Researcher: How does a small protein grip a surface where greasy side chains sit among arginines and loop backbone? That is the problem posed by this site on a bacterial CheW-like domain-containing protein.

The target sequence is: MPRAVICLHGGNRYAIPLSAVRRVTEMSYVSRVPRAPPSLLGIMNTQGRVACLVDLGPLVGLKARPARPEGKVVMLQRARGEVGIYVSEVAGIADLPAEARDLPERQGAAHAQVDSAEGPVKLIDPEQLQRAIDNLVEA

The starting minibinder, 69 residues long, is: MTVEERKKAVMEEYSEVIEFFRDNGFEPFVVEMPDGELELWAKDKKTGKIYEEKELYKLVLQLLGLANN

Modeller: It has to cover nonpolar surface without stranding polar groups. All structures and outcomes here come from computation, not measurement.

Researcher: What does Leu56→His do in the binder's second helix?

Modeller: The predicted effect is negative. Leucine only grazes target Pro34, and histidine only grazes target Val33 and Pro34. Binder Glu16 even gains contacts, so the interface does not explain the result. Leucine stays.

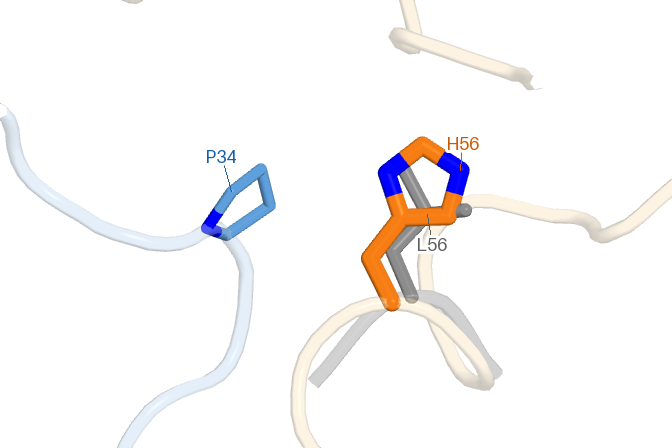
Leu56→His near target Pro34, with the old side chain gray, the new one orange and target residues blue. Here and below, any dashes link polar atoms that lie close in one sampled model; the text goes by what most predictions agree on, which may be fewer bonds.

Researcher: And Val60→Trp, a turn along that helix?

Modeller: It ranks worse. Valine rests on target Val33, while tryptophan also reaches target Leu40, Gly42, Ile43 and Cys52. Binder Lys58 gains a hydrogen bond, but binder Val17 and Tyr57 lose theirs, suggesting that the bulky ring shifts the fit.

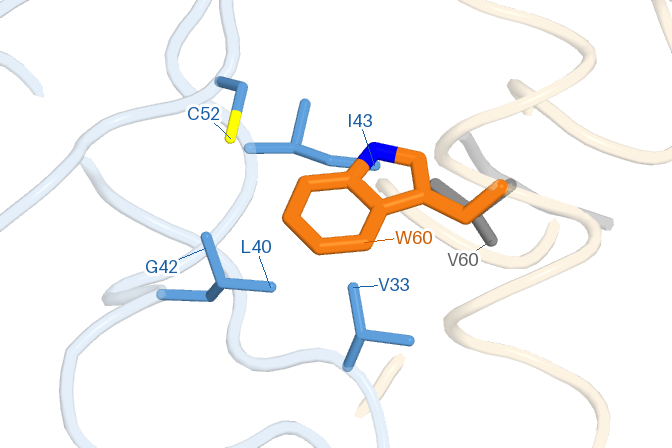
Val60→Trp with target Val33, Leu40, Gly42, Ile43 and Cys52.

Researcher: What about Tyr57→Pro in the same helix?

Modeller: It ranks far better and is carried forward. Tyrosine lies against target Val33, Ala36, Pro37 and Leu40 and hydrogen-bonds to the backbone of target Leu136. Proline meets target Val33, Arg35 and Ala36. Binder Leu40 and Leu56 now settle on target Pro34, and binder Glu53 on target Arg35, although binder Val17 loses contact with target Ser31 and Val33. Proline often strains a helix, but its compact ring may let this target loop nestle closer.

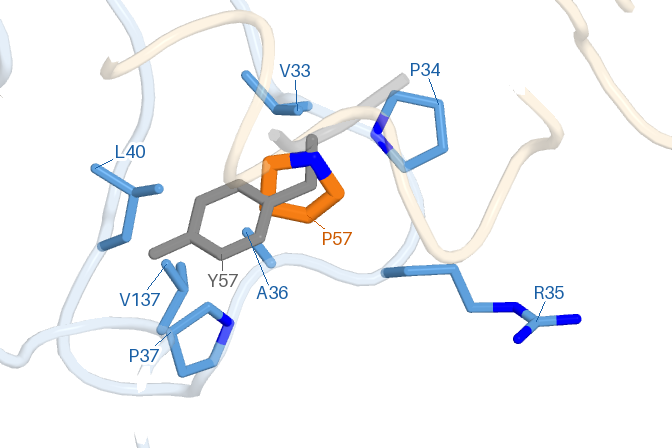
Tyr57→Pro with the target loop from Val33 to Pro37, plus target Leu40 and Val137.

Researcher: How do Glu16→Phe, in the first helix, and Ala67→Ile, in the tail loop, fare together?

Modeller: The pair is computed to be favorable, and both are kept. Glutamate leans on target Tyr29, whereas phenylalanine covers target Ser31, Ile43, Met44, Asn45 and Val50, a partly nonpolar patch suited to a ring. Isoleucine reaches target Asp134, where alanine has no lasting contact. Either substitution could supply the gain.

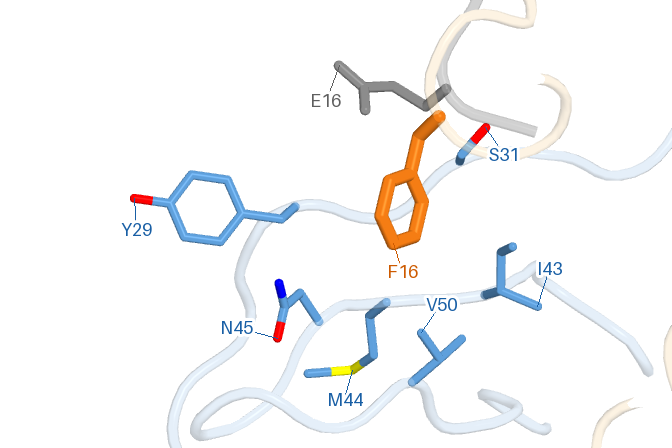
Glu16→Phe with target Tyr29, Ser31, Ile43, Met44, Asn45 and Val50.

Researcher: What follows from reversing a charge in the second helix, Lys54→Glu?

Modeller: It is predicted to be neutral, so lysine stays. Both side chains merely brush target Arg35, probably too loosely for charge to matter.

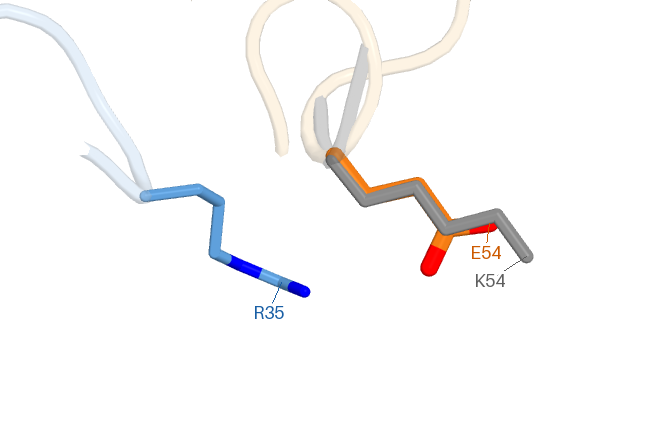
Lys54→Glu near target Arg35.

Researcher: And Gln62→Lys, further along?

Modeller: The ranking is about the same, and glutamine remains. Neither residue keeps a contact with the target, and binder Leu61 slips off target Cys52 at no evident cost.

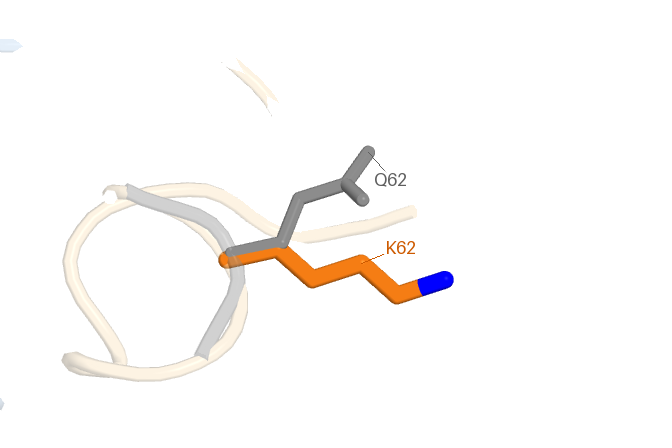
Gln62→Lys, with no target residue close enough to draw.

Researcher: Suppose Val17→Leu in the first helix accompanies Leu66→Tyr in the tail.

Modeller: The predicted effect is neutral, and the pair is set aside. Leucine at 17 adds target Val33 to valine's contact with target Ile43. Tyrosine gives up the old packing against target Arg78 but hydrogen-bonds to the backbone of target Cys52, Glu82 and Val83. This trial cannot distinguish two silent substitutions from two that cancel.

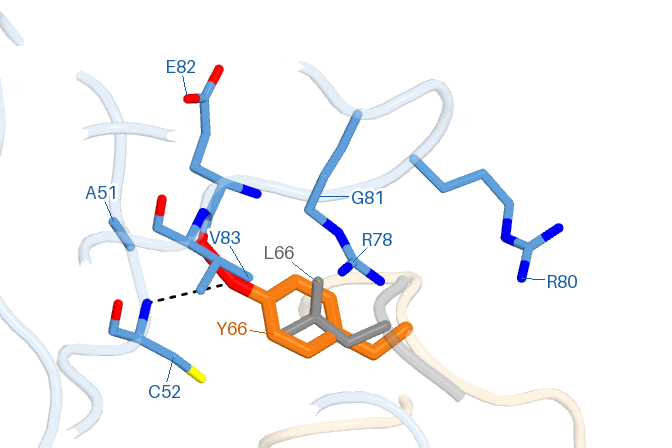
Leu66→Tyr with target Cys52, Arg78, Gly81, Glu82 and Val83.

Researcher: What does Glu53→Asn do in the second helix?

Modeller: It is predicted to be deleterious. Glutamate lies against target Pro34 and Arg35 and forms a salt bridge with that arginine. The shorter, uncharged asparagine scarcely reaches either, which likely accounts for the loss.

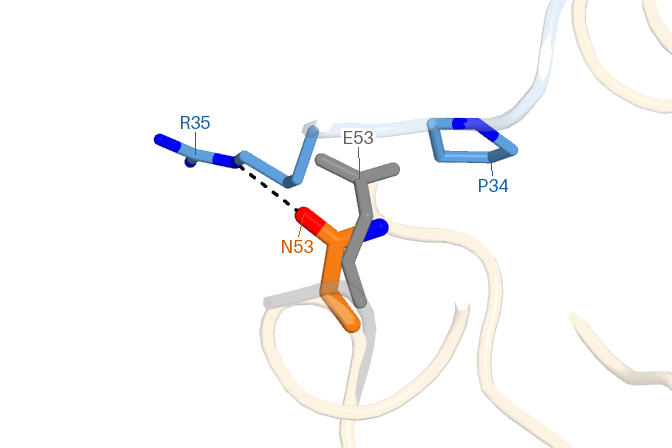
Glu53→Asn with target Pro34 and Arg35.

Researcher: And Leu66→Ile in the tail?

Modeller: The predicted effect is positive, making this the best design so far. Both isomers touch target Cys52 and Val83. Isoleucine trades packing against target Arg78 and Gly81 for a backbone hydrogen bond to that arginine. Branching close to the main chain may help position the loop.

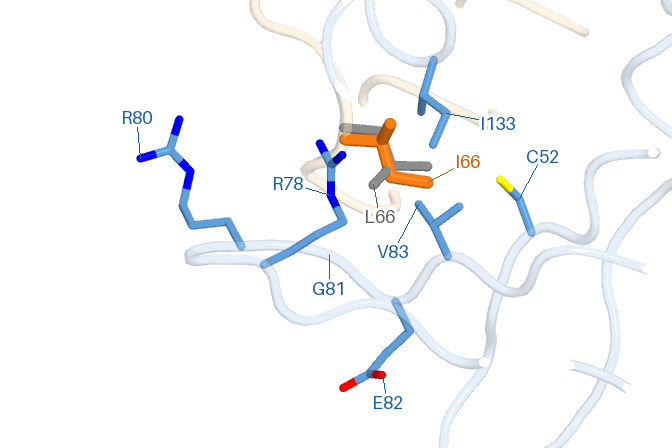
Leu66→Ile with target Cys52, Arg78, Gly81 and Val83.

Researcher: How does Val17→Leu fare alone?

Modeller: It ranks better and is kept. Valine reaches only target Ile43, while the longer leucine spans target Val33 and Ile43, plausibly filling a nonpolar gap. Binder Tyr66 may have masked this benefit in the earlier pair, though the background now differs too.

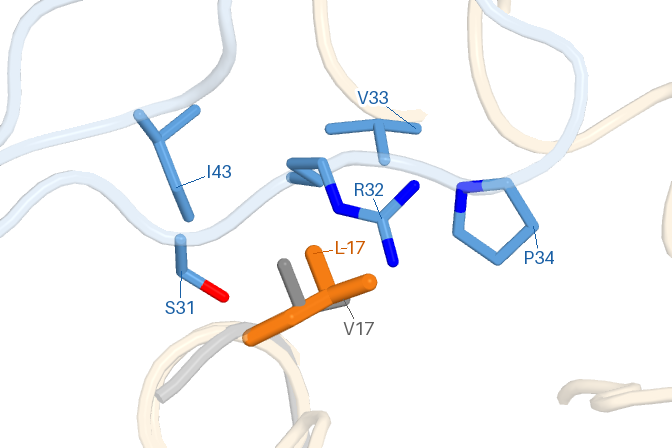
Val17→Leu with target Ser31, Arg32, Val33, Pro34 and Ile43.

Researcher: What about Tyr14→His in the first helix?

Modeller: It is predicted to be neutral, so tyrosine stays. Tyrosine covers target Arg32 and Pro34, and histidine retains only the proline, suggesting that packing against the arginine adds little.

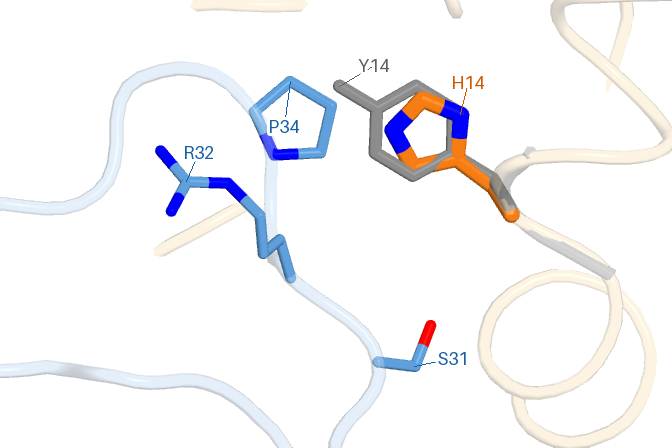
Tyr14→His with target Ser31, Arg32 and Pro34.

Researcher: And Leu17→Ile?

Modeller: That is computed to be unfavorable. Both residues contact target Val33 and Ile43, so the partners alone offer no explanation. Isoleucine's branching may suit the helix or the gap less well.

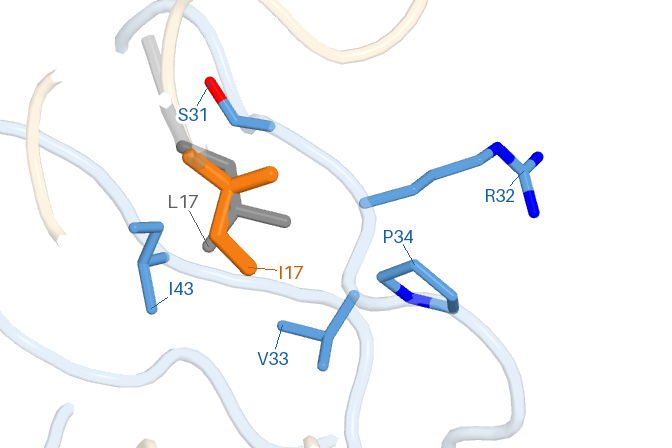
Leu17→Ile with target Ser31, Arg32, Val33, Pro34 and Ile43.

Researcher: What happens with Phe16→Tyr plus Leu64→Arg, one in each helix?

Modeller: Together they rank worse. Tyrosine keeps phenylalanine's partners except target Val50. Arginine preserves leucine's contacts with target Val50 and Cys52 and adds a hydrogen bond to that valine's backbone. Bringing a hydroxyl or a charge onto nonpolar surface may cost more than the bond repays, but their effects cannot be separated.

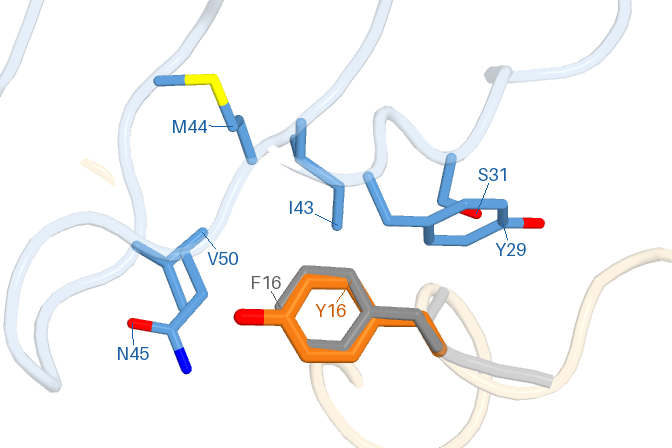
Phe16→Tyr with target Ser31, Ile43, Met44, Asn45 and Val50.

Researcher: And Phe16→Ile with Leu40→Val, which sits in the binder's second strand?

Modeller: The predicted effect is negative. Isoleucine keeps target Ser31 and Ile43, adding target Tyr29 and a backbone hydrogen bond to the serine, but abandons target Met44, Asn45 and Val50. Valine, like leucine, touches target Pro34. Losing the ring's coverage may outweigh the contacts gained here and elsewhere, though the smaller strand residue could contribute.

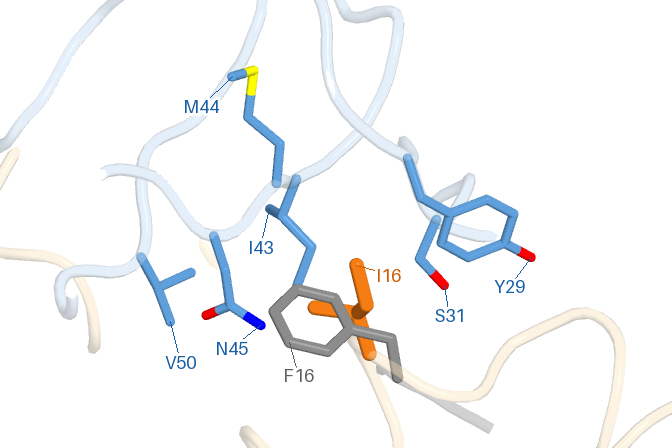
Phe16→Ile with target Tyr29, Ser31, Ile43, Met44, Asn45 and Val50.

Researcher: What does Leu40→Tyr do in that binder strand?

Modeller: It is predicted to be strongly deleterious. Leucine sits against target Pro34, but the tyrosine variant cannot be placed reliably on the target, so its contacts are unknown. The ring may simply be too large.

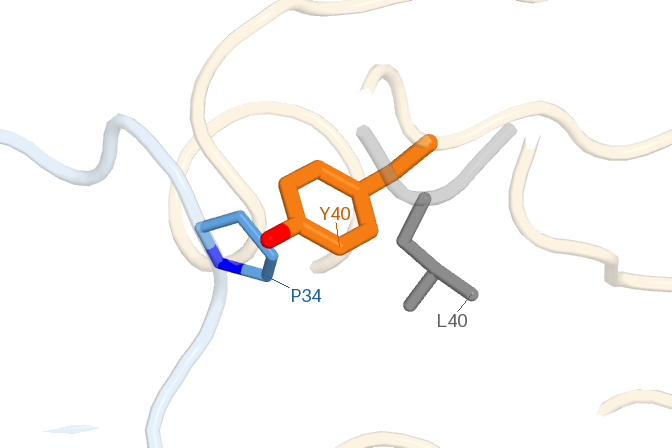
Leu40→Tyr near target Pro34, with the variant laid onto the earlier design's pose.

Researcher: How about Leu17→Gln together with Ile66→Tyr?

Modeller: They rank far worse, and the modelled complex is too uncertain to read. The substitutions replace the leucine on target Val33 and Ile43 and the isoleucine on target Cys52 and Val83. Since binder Tyr66 appears in an earlier neutral pair, polar glutamine in a greasy gap is a reasonable suspect, but this trial does not isolate it.

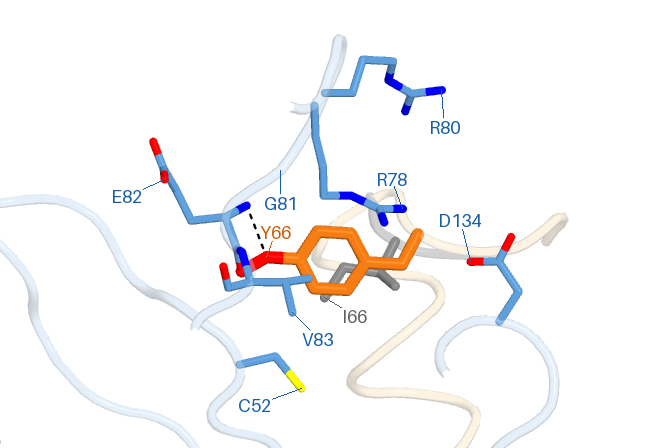
Ile66→Tyr with target Cys52, Arg78, Gly81, Glu82 and Val83.

Researcher: And Leu40→Ile in the binder?

Modeller: The ranking is essentially unchanged, and leucine stays. Isoleucine only skims target Pro34, where leucine sits firmly, and binder Leu17 loses target Ile43. A similarly sized aliphatic residue seems tolerable despite this.

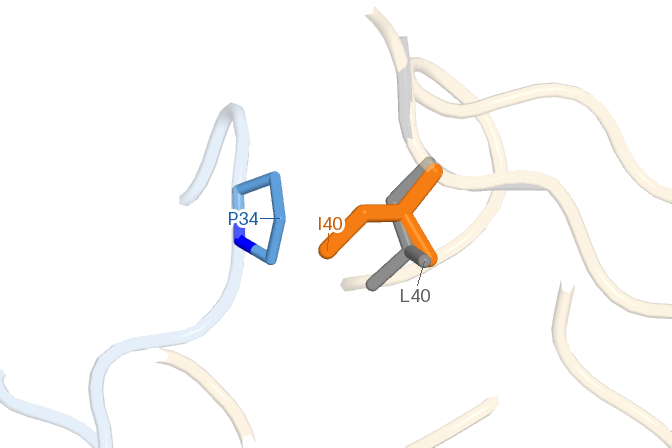
Leu40→Ile near target Pro34.

Researcher: What does Leu17→Trp do?

Modeller: It is computed to be highly unfavorable. Tryptophan keeps target Val33 and Ile43, adds target Ser31, Arg32 and Pro34, and hydrogen-bonds to the arginine's backbone. However, binder Tyr14 loses target Arg32, and binder Phe16 loses target Met44 and Asn45. The large ring appears to gain its contacts by displacing its neighbours.

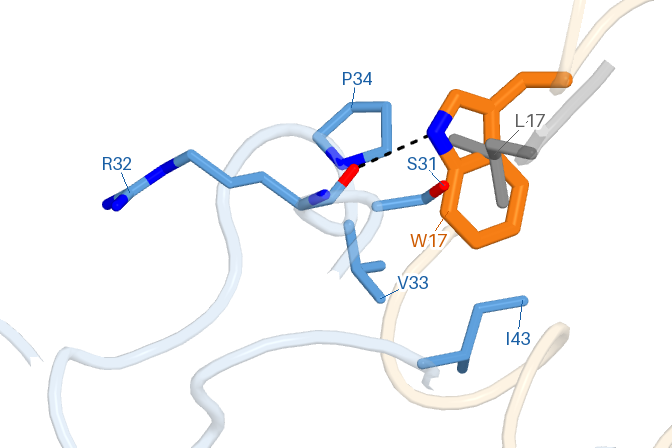
Leu17→Trp with target Ser31, Arg32, Val33, Pro34 and Ile43.

Researcher: Which design is best overall?

Modeller: The one carrying Glu16→Phe, Val17→Leu, Tyr57→Pro, Leu66→Ile and Ala67→Ile. It ranks far better than the start, and its interface is predicted with confidence.

Its sequence is: MTVEERKKAVMEEYSFLIEFFRDNGFEPFVVEMPDGELELWAKDKKTGKIYEEKELPKLVLQLLGIINN

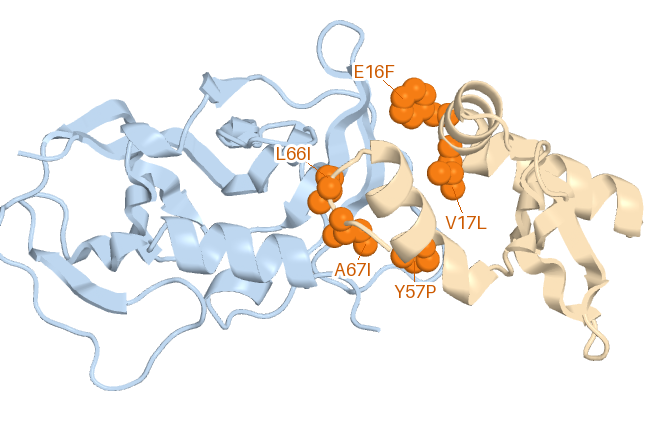
The whole final complex, with the target pale blue, the binder pale orange and side chains that differ from the start as orange spheres.

Researcher: So what does this target want from a binder?

Modeller: The predictions favor closely fitted nonpolar side chains with acidic partners for the arginines. Against the target loop from Val33 to Ala36, they favor compact binder residues, Pro57 and Val60, and leucine or isoleucine at binder position 40. Binder Glu53 pairs with target Arg35, alongside untested salt bridges from binder Glu39 to the same arginine and binder Glu13 to target Arg32.

Around target Ile43, Val50 and Cys52, they favor binder Leu17 and Ile66. Binder Phe16 and Leu64 fit there too, as does binder Ile67 by target Asp134, though their support comes only from paired substitutions.

They disfavor large aromatics at binder positions 17, 40 and 60, histidine at 56, asparagine in place of the acid at 53, and probably polar groups on the greasy patch. Extra contacts are no assurance of stronger predicted binding when neighbouring residues lose theirs.